Side-chain replacements in a minibinder against a DUF4139 domain-containing protein

The starting design was a helical minibinder of 85 residues, modelled against a DUF4139 domain-containing protein from a marine sediment metagenome.

Target sequence: MLLNVKQRLLLLNILPGESNYITLKVIREQQERLSFSEEELKRLKVKREGDRYIWDETIDVPVDIEIGESARGVIKLAFRELDQQGQLKVEFLPLYEHFMEGEDWPPSEDTADEEKPTPIHPD

Starting design: NNGFSPLMSQLFFLRLLVVRVQLKGDKAALKEAIDIMEDVLKKEEKKISKDQVERLSGYIEDLKKGRIEKIEGAFQVVQKIILAQ

The binder's first helix formed most of the interface. Its Phe12, Phe13 and Leu16 lay against a hydrophobic surface that included target Leu9, Leu10, Phe36 and Tyr53, while its Ser9, Arg15 and Arg20 hydrogen-bonded to the target backbone. The N-terminal loop and the second and fourth helices added flanking contacts.

All structures and changes in binding were computed, not measured. Each variant was built on the best design so far, and its replacements were kept only if it ranked higher.

Variant 1. With M8R+R15P, the binder was predicted to bind less strongly. Binder Arg8 gained a salt bridge to target Glu91 but lay near the like charge of target Lys89. Proline at binder position 15 gave up the arginine's hydrogen bonds to the backbone of target Leu12 and Leu15, and may also have distorted the first helix.

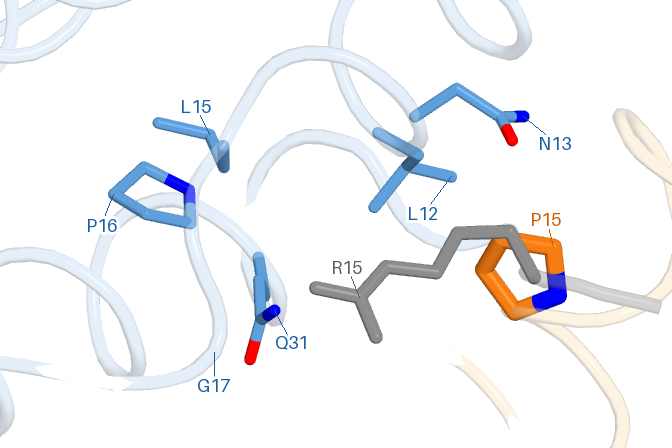
R15P near target Leu12, Asn13 and Leu15, with the old side chain gray, the new one orange and target residues blue. Each close-up shows one of several predicted models, with close polar atoms joined by dashes; the description keeps to bonds found in a majority of the models.

Variant 2. For S9T+L83R, the prediction was reduced binding. Binder Thr9 rested against target Tyr53 but lacked the serine's hydrogen bond to its backbone. In the fourth helix, binder Arg83 gained a hydrogen bond to target Asn13 and shifted its packing from target Lys89 to Leu82. Either replacement could have caused the loss.

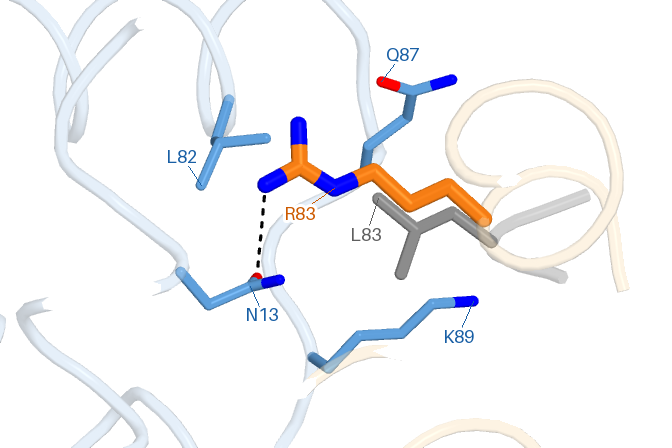
L83R among target Asn13, Leu82, Gln87 and Lys89.

Variant 3. Incorporating P6R+R15D was expected to reduce affinity greatly. The complex could not be modelled reliably, so the new contacts were unknown. Aspartate cannot donate the hydrogen bonds that binder Arg15 had made, and an arginine replacing binder Pro6 might have repelled the neighbouring target Arg52.

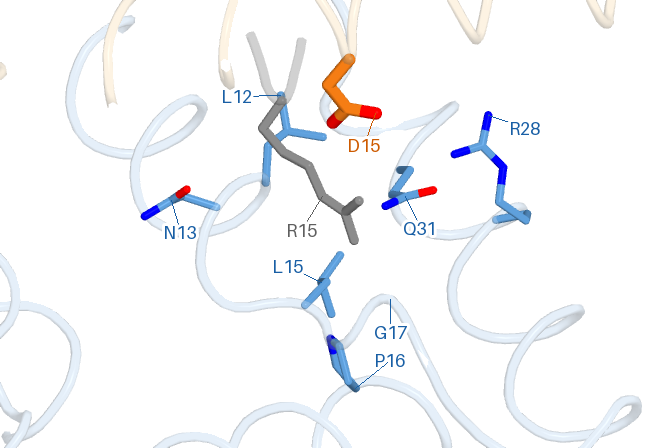
R15D with target Leu12, Asn13 and Leu15.

Variant 4. Once V19Y+I36V was introduced, the modelled interaction weakened. Binder Tyr19 kept the valine's packing and added a hydrogen bond to target Gln31, while Val36, in the binder's second helix, still touched target Tyr53. However, binder Arg15 and Arg20 lost their bonds to the target backbone, suggesting that the bulky ring displaced its neighbours.

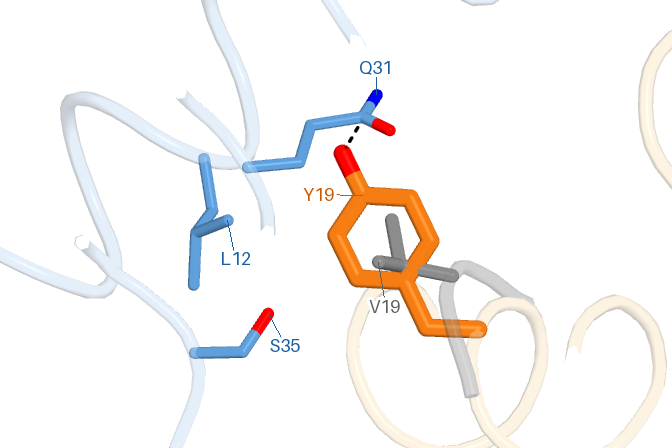
V19Y beside target Leu12, Gln31 and Ser35.

Variant 5. Against the target, the N1W+I36W form was predicted to perform far worse than the best design so far. Binder Trp1 reached target Lys6, and binder Trp36 touched target Arg48 as well as Tyr53. Yet binder Asn2 lost its packing against target Trp55, and binder Phe4 and Pro6 lost contacts with target Arg52. The large rings may have crowded this edge of the interface.

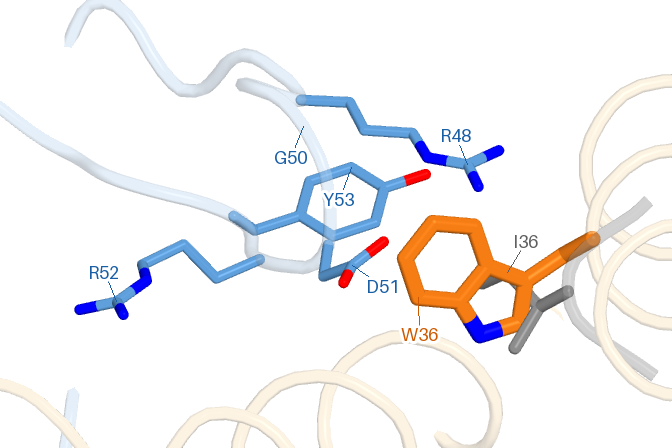
I36W near target Arg48, Arg52 and Tyr53.

Variant 6. With L17F, the binder was predicted to bind more strongly. Leu17, in its first helix, had made no lasting target contact, whereas phenylalanine reached target Tyr53. Packing between the aromatic rings apparently outweighed losses elsewhere, including the hydrogen bond from binder Gln79 to target Asn13. L17F was carried forward.

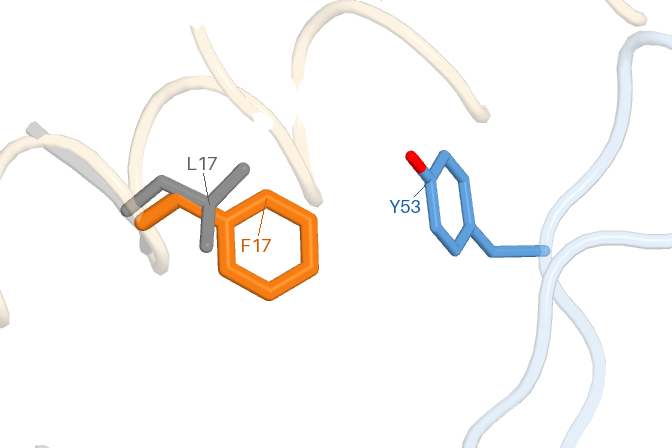
L17F beside target Tyr53.

Variant 7. For V19Y+Q79S, the prediction was greatly reduced binding. Binder Tyr19 added hydrogen bonds to target Leu12 and Gln31, but binder Leu23 no longer lay against that glutamine. Shortening binder Gln79 removed a marginal contact with target Asn13. As in variant 4, tyrosine may have been too large, although it was never tested alone.

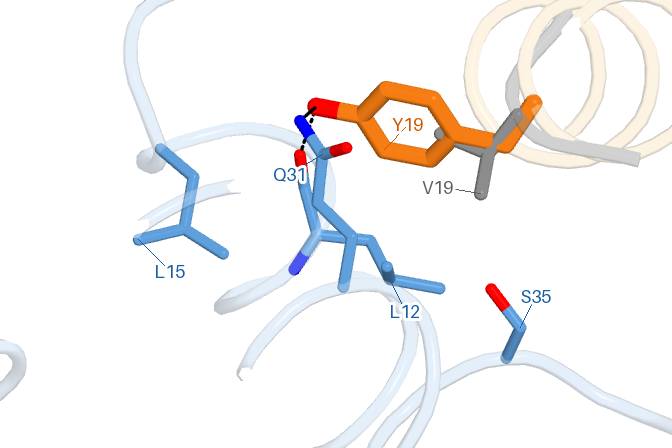
V19Y with target Leu12, Leu15, Gln31 and Ser35.

Variant 8. Incorporating F13R was expected to reduce affinity sharply. Binder Phe13 had nestled among target Leu9, Val46, Tyr53 and Trp55. With arginine, no dependable bound arrangement emerged, probably because burying a charge among these hydrophobic side chains was too costly.

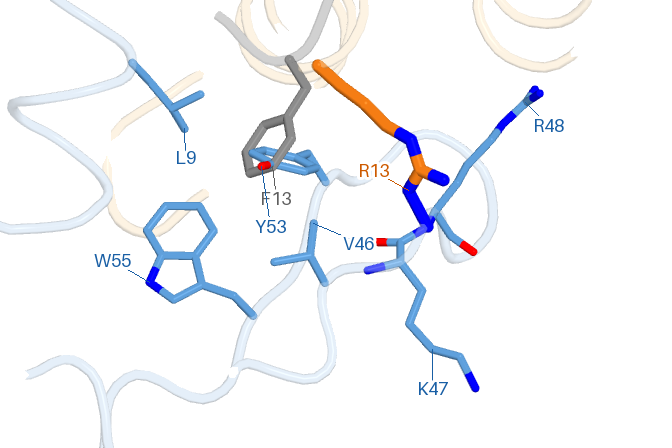
F13R with target Leu9, Val46, Tyr53 and Trp55.

Variant 9. Once R20L+E72K was introduced, the modelled interaction kept about the same strength. Binder Leu20 lost the arginine's hydrogen bond to the backbone of target Phe36 and only grazed that loop. In the fourth helix, binder position 72 shifted from target Gly17 to Glu18, whose charge should suit lysine. Both effects may have been small, or they may have cancelled.

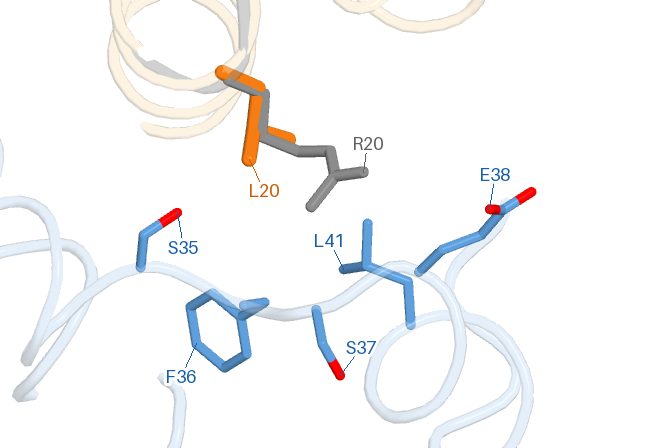
R20L near target Ser35, Phe36 and Leu41.

Variant 10. Against the target, the F4L+K24H form was predicted to outperform the best design so far. In the N-terminal loop, binder Leu4 stayed against target Lys6 and exchanged target Glu91 for Trp55, plausibly a better partner for a hydrophobic side chain. Binder Gly3 gained a backbone hydrogen bond to target Lys6, while binder His24 gave up the lysine's salt bridge to target Glu32. Both replacements were carried forward, their separate contributions unresolved.

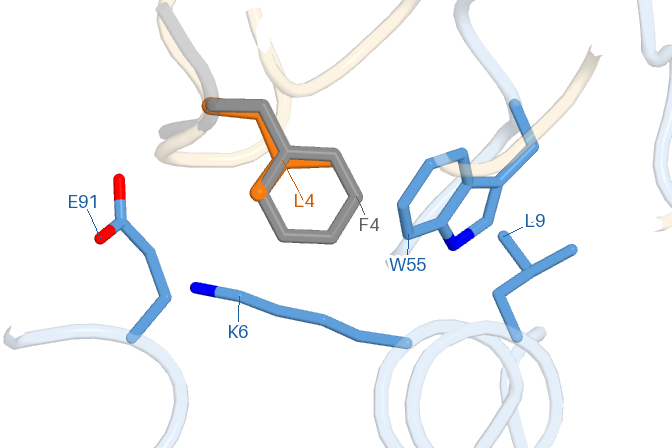
F4L among target Lys6, Leu9, Trp55 and Glu91.

Variant 11. With P6Y, the binder was predicted to bind about as strongly as before. Tyrosine lay against target Asp51 and Arg52 as proline had, so the start of the binder's first helix seemed to accommodate a large ring without profiting from it.

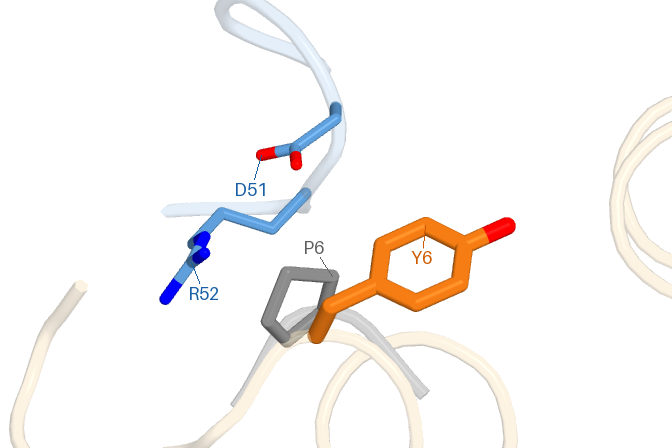
P6Y beside target Asp51 and Arg52.

Variant 12. For M8W+D39E, the prediction was weaker binding. Binder Glu39 preserved the salt bridge to target Arg48. Binder Trp8 still touched target Lys89 and Phe92 but lost target Glu91, and binder Leu83 came away from that same lysine. The rigid indole perhaps fitted less well than flexible methionine.

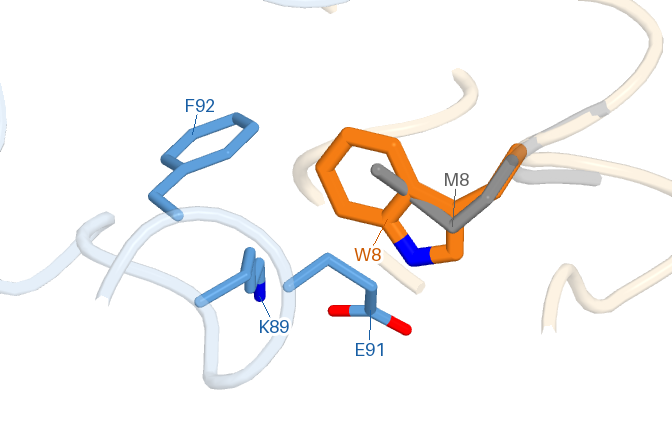
M8W with target Lys89, Glu91 and Phe92.

Variant 13. Incorporating F12L+A84S was expected to raise affinity. Binder Leu12 retained the packing against target Leu9, Leu10 and Asn13 but no longer reached target Phe92. Near the C-terminus, binder Ser84 hydrogen-bonded to target Gln87, which alanine had only brushed. That bond or a better-fitting leucine may have helped, but the binder's N-terminal loop also lost contacts, leaving the gain only partly explained. Both replacements were carried forward.

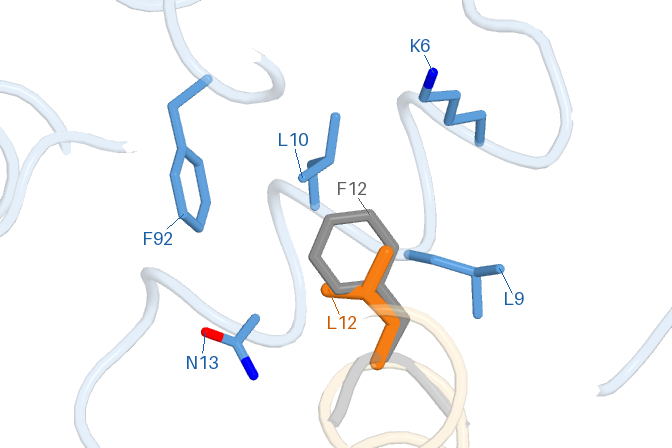
F12L among target Leu9, Leu10, Asn13 and Phe92.

Variant 14. Once L12Q was introduced, the modelled interaction weakened greatly. Binder Gln12 still touched target Leu9 and Leu10, but target Asn13 lost contacts with binder positions 11, 12 and 79. A polar amide set against leucines probably shed water without gaining hydrogen bonds in return.

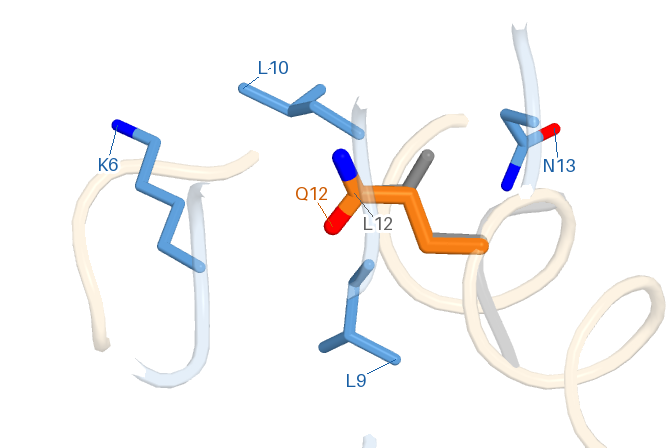
L12Q near target Leu9, Leu10 and Asn13.

Variant 15. Against the target, the R15L+F17L form was predicted to fare far worse than the best design so far. Binder Leu15 could not make the arginine's hydrogen bonds to the target backbone. Restoring binder Leu17 also removed the contact with target Tyr53 gained in variant 6, so both replacements probably contributed.

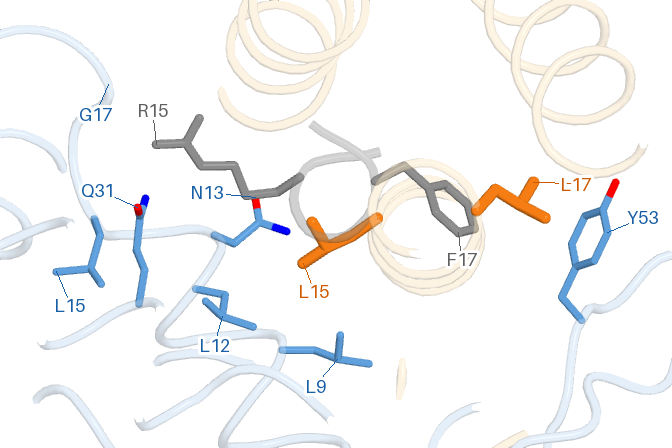
R15L+F17L with target Leu12, Asn13, Leu15 and Tyr53.

Variant 16. With N2M+R20H, the binder was predicted to hold the target about as strongly as before. Binder Met2 lost the asparagine's contacts with target Lys6, Tyr53 and Trp55, but binder Asn1 appeared to compensate by bonding to target Trp55 and Glu57. Binder His20 kept the bond to the backbone of target Phe36 and traded a salt bridge with target Glu38 for a hydrogen bond to target Ser35.

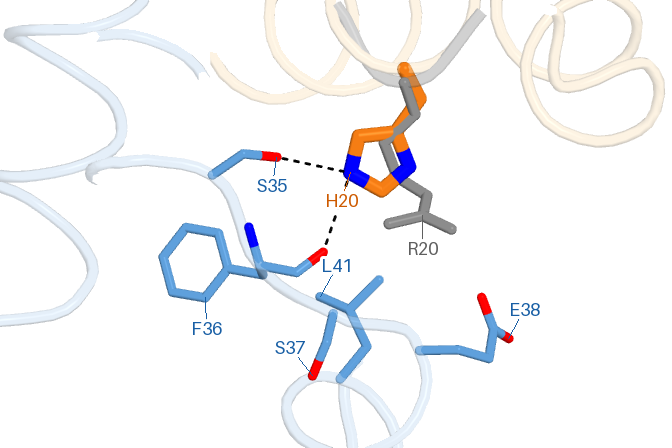
R20H beside target Ser35, Phe36 and Glu38.

Variant 17. For Q76E, the prediction was essentially unchanged binding. In the fourth helix, binder Gln76 had hydrogen-bonded to target Glu18, and glutamate instead placed a like charge nearby. Water may have screened the repulsion at this flank of the interface.

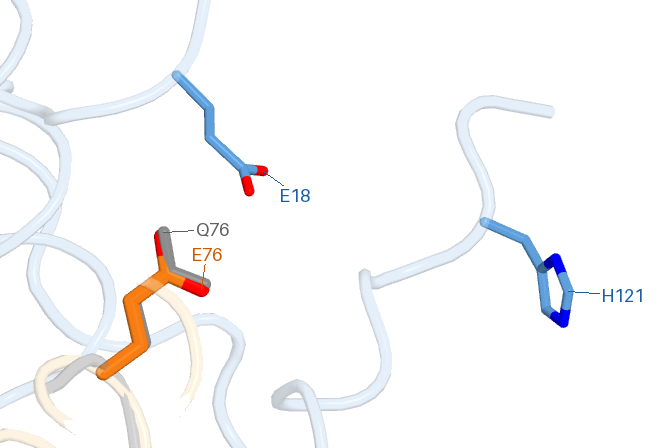
Q76E with target Glu18 and His121.

Variant 18. Incorporating S9A+L23I was expected to lower affinity. Binder Ile23 kept the leucine's contacts with target Gln31 and Glu32. Binder Ala9 lacked the hydroxyl that had bonded to the backbone of target Tyr53, and binder Phe17 and Glu32 also lost their contacts with that tyrosine. Together with variant 2, this suggested a role for the serine, though neither variant isolated it.

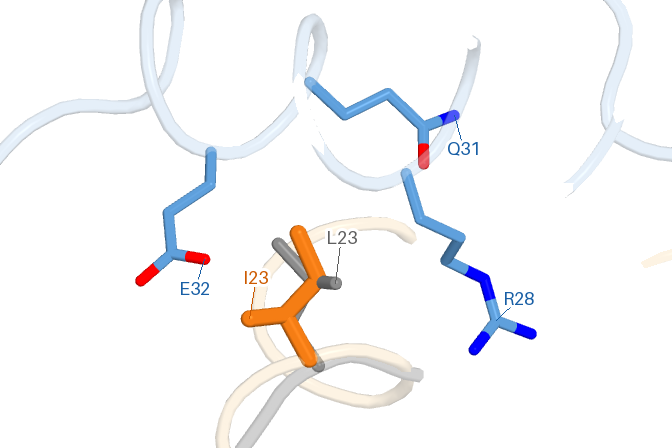
L23I near target Arg28, Gln31 and Glu32.

Variant 19. Once R15K+Q76E was introduced, the modelled interaction persisted at about the same strength. Binder Lys15 lost the hydrogen bond to target Leu12 but kept the arginine's packing and its bond to the backbone of target Leu15. Since Q76E alone had made little difference, lysine appeared to be an adequate substitute.

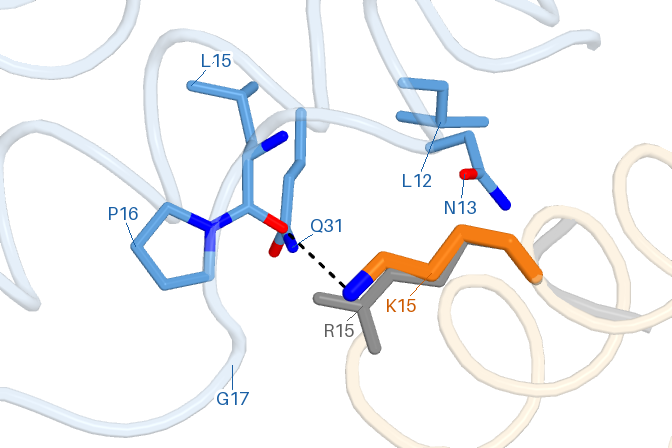
R15K beside target Leu12, Asn13 and Leu15.

The best design overall was variant 13, carrying F4L+F12L+L17F+K24H+A84S. It was predicted to bind far better than the starting design, and its interface was modelled with confidence.

Final design: NNGLSPLMSQLLFLRLFVVRVQLHGDKAALKEAIDIMEDVLKKEEKKISKDQVERLSGYIEDLKKGRIEKIEGAFQVVQKIILSQ

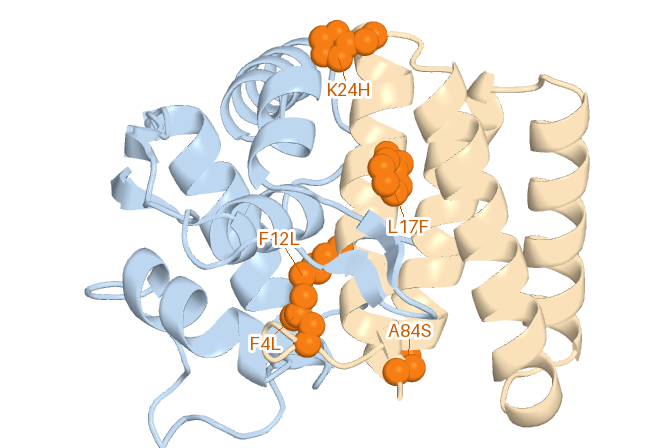
The whole final complex, with the target pale blue, the binder pale orange and side chains that differ from the start as orange spheres.

For this target, the predictions favored a first helix with a hydrophobic face: leucine at binder position 12 against target Leu9 and Leu10, and phenylalanines at binder positions 13 and 17 against target Tyr53. Alongside these, they favored hydrogen bonds to the target backbone, apparently best supplied by arginine or lysine at binder position 15 and serine at position 9. Binder Leu4, His24 and Ser84, like Leu12, entered through paired replacements, so their individual benefits remained uncertain. Binder positions 2, 6, 20, 72 and 76 tolerated some variation.

The clearest things to avoid were a polar side chain at binder position 12 and a charge at position 13. Variants with proline, aspartate or leucine at binder position 15, or bulky rings at positions 1, 8, 19 or 36, were also disfavored, although each carried another replacement. In these models, a new contact was often a poor exchange for those lost around it.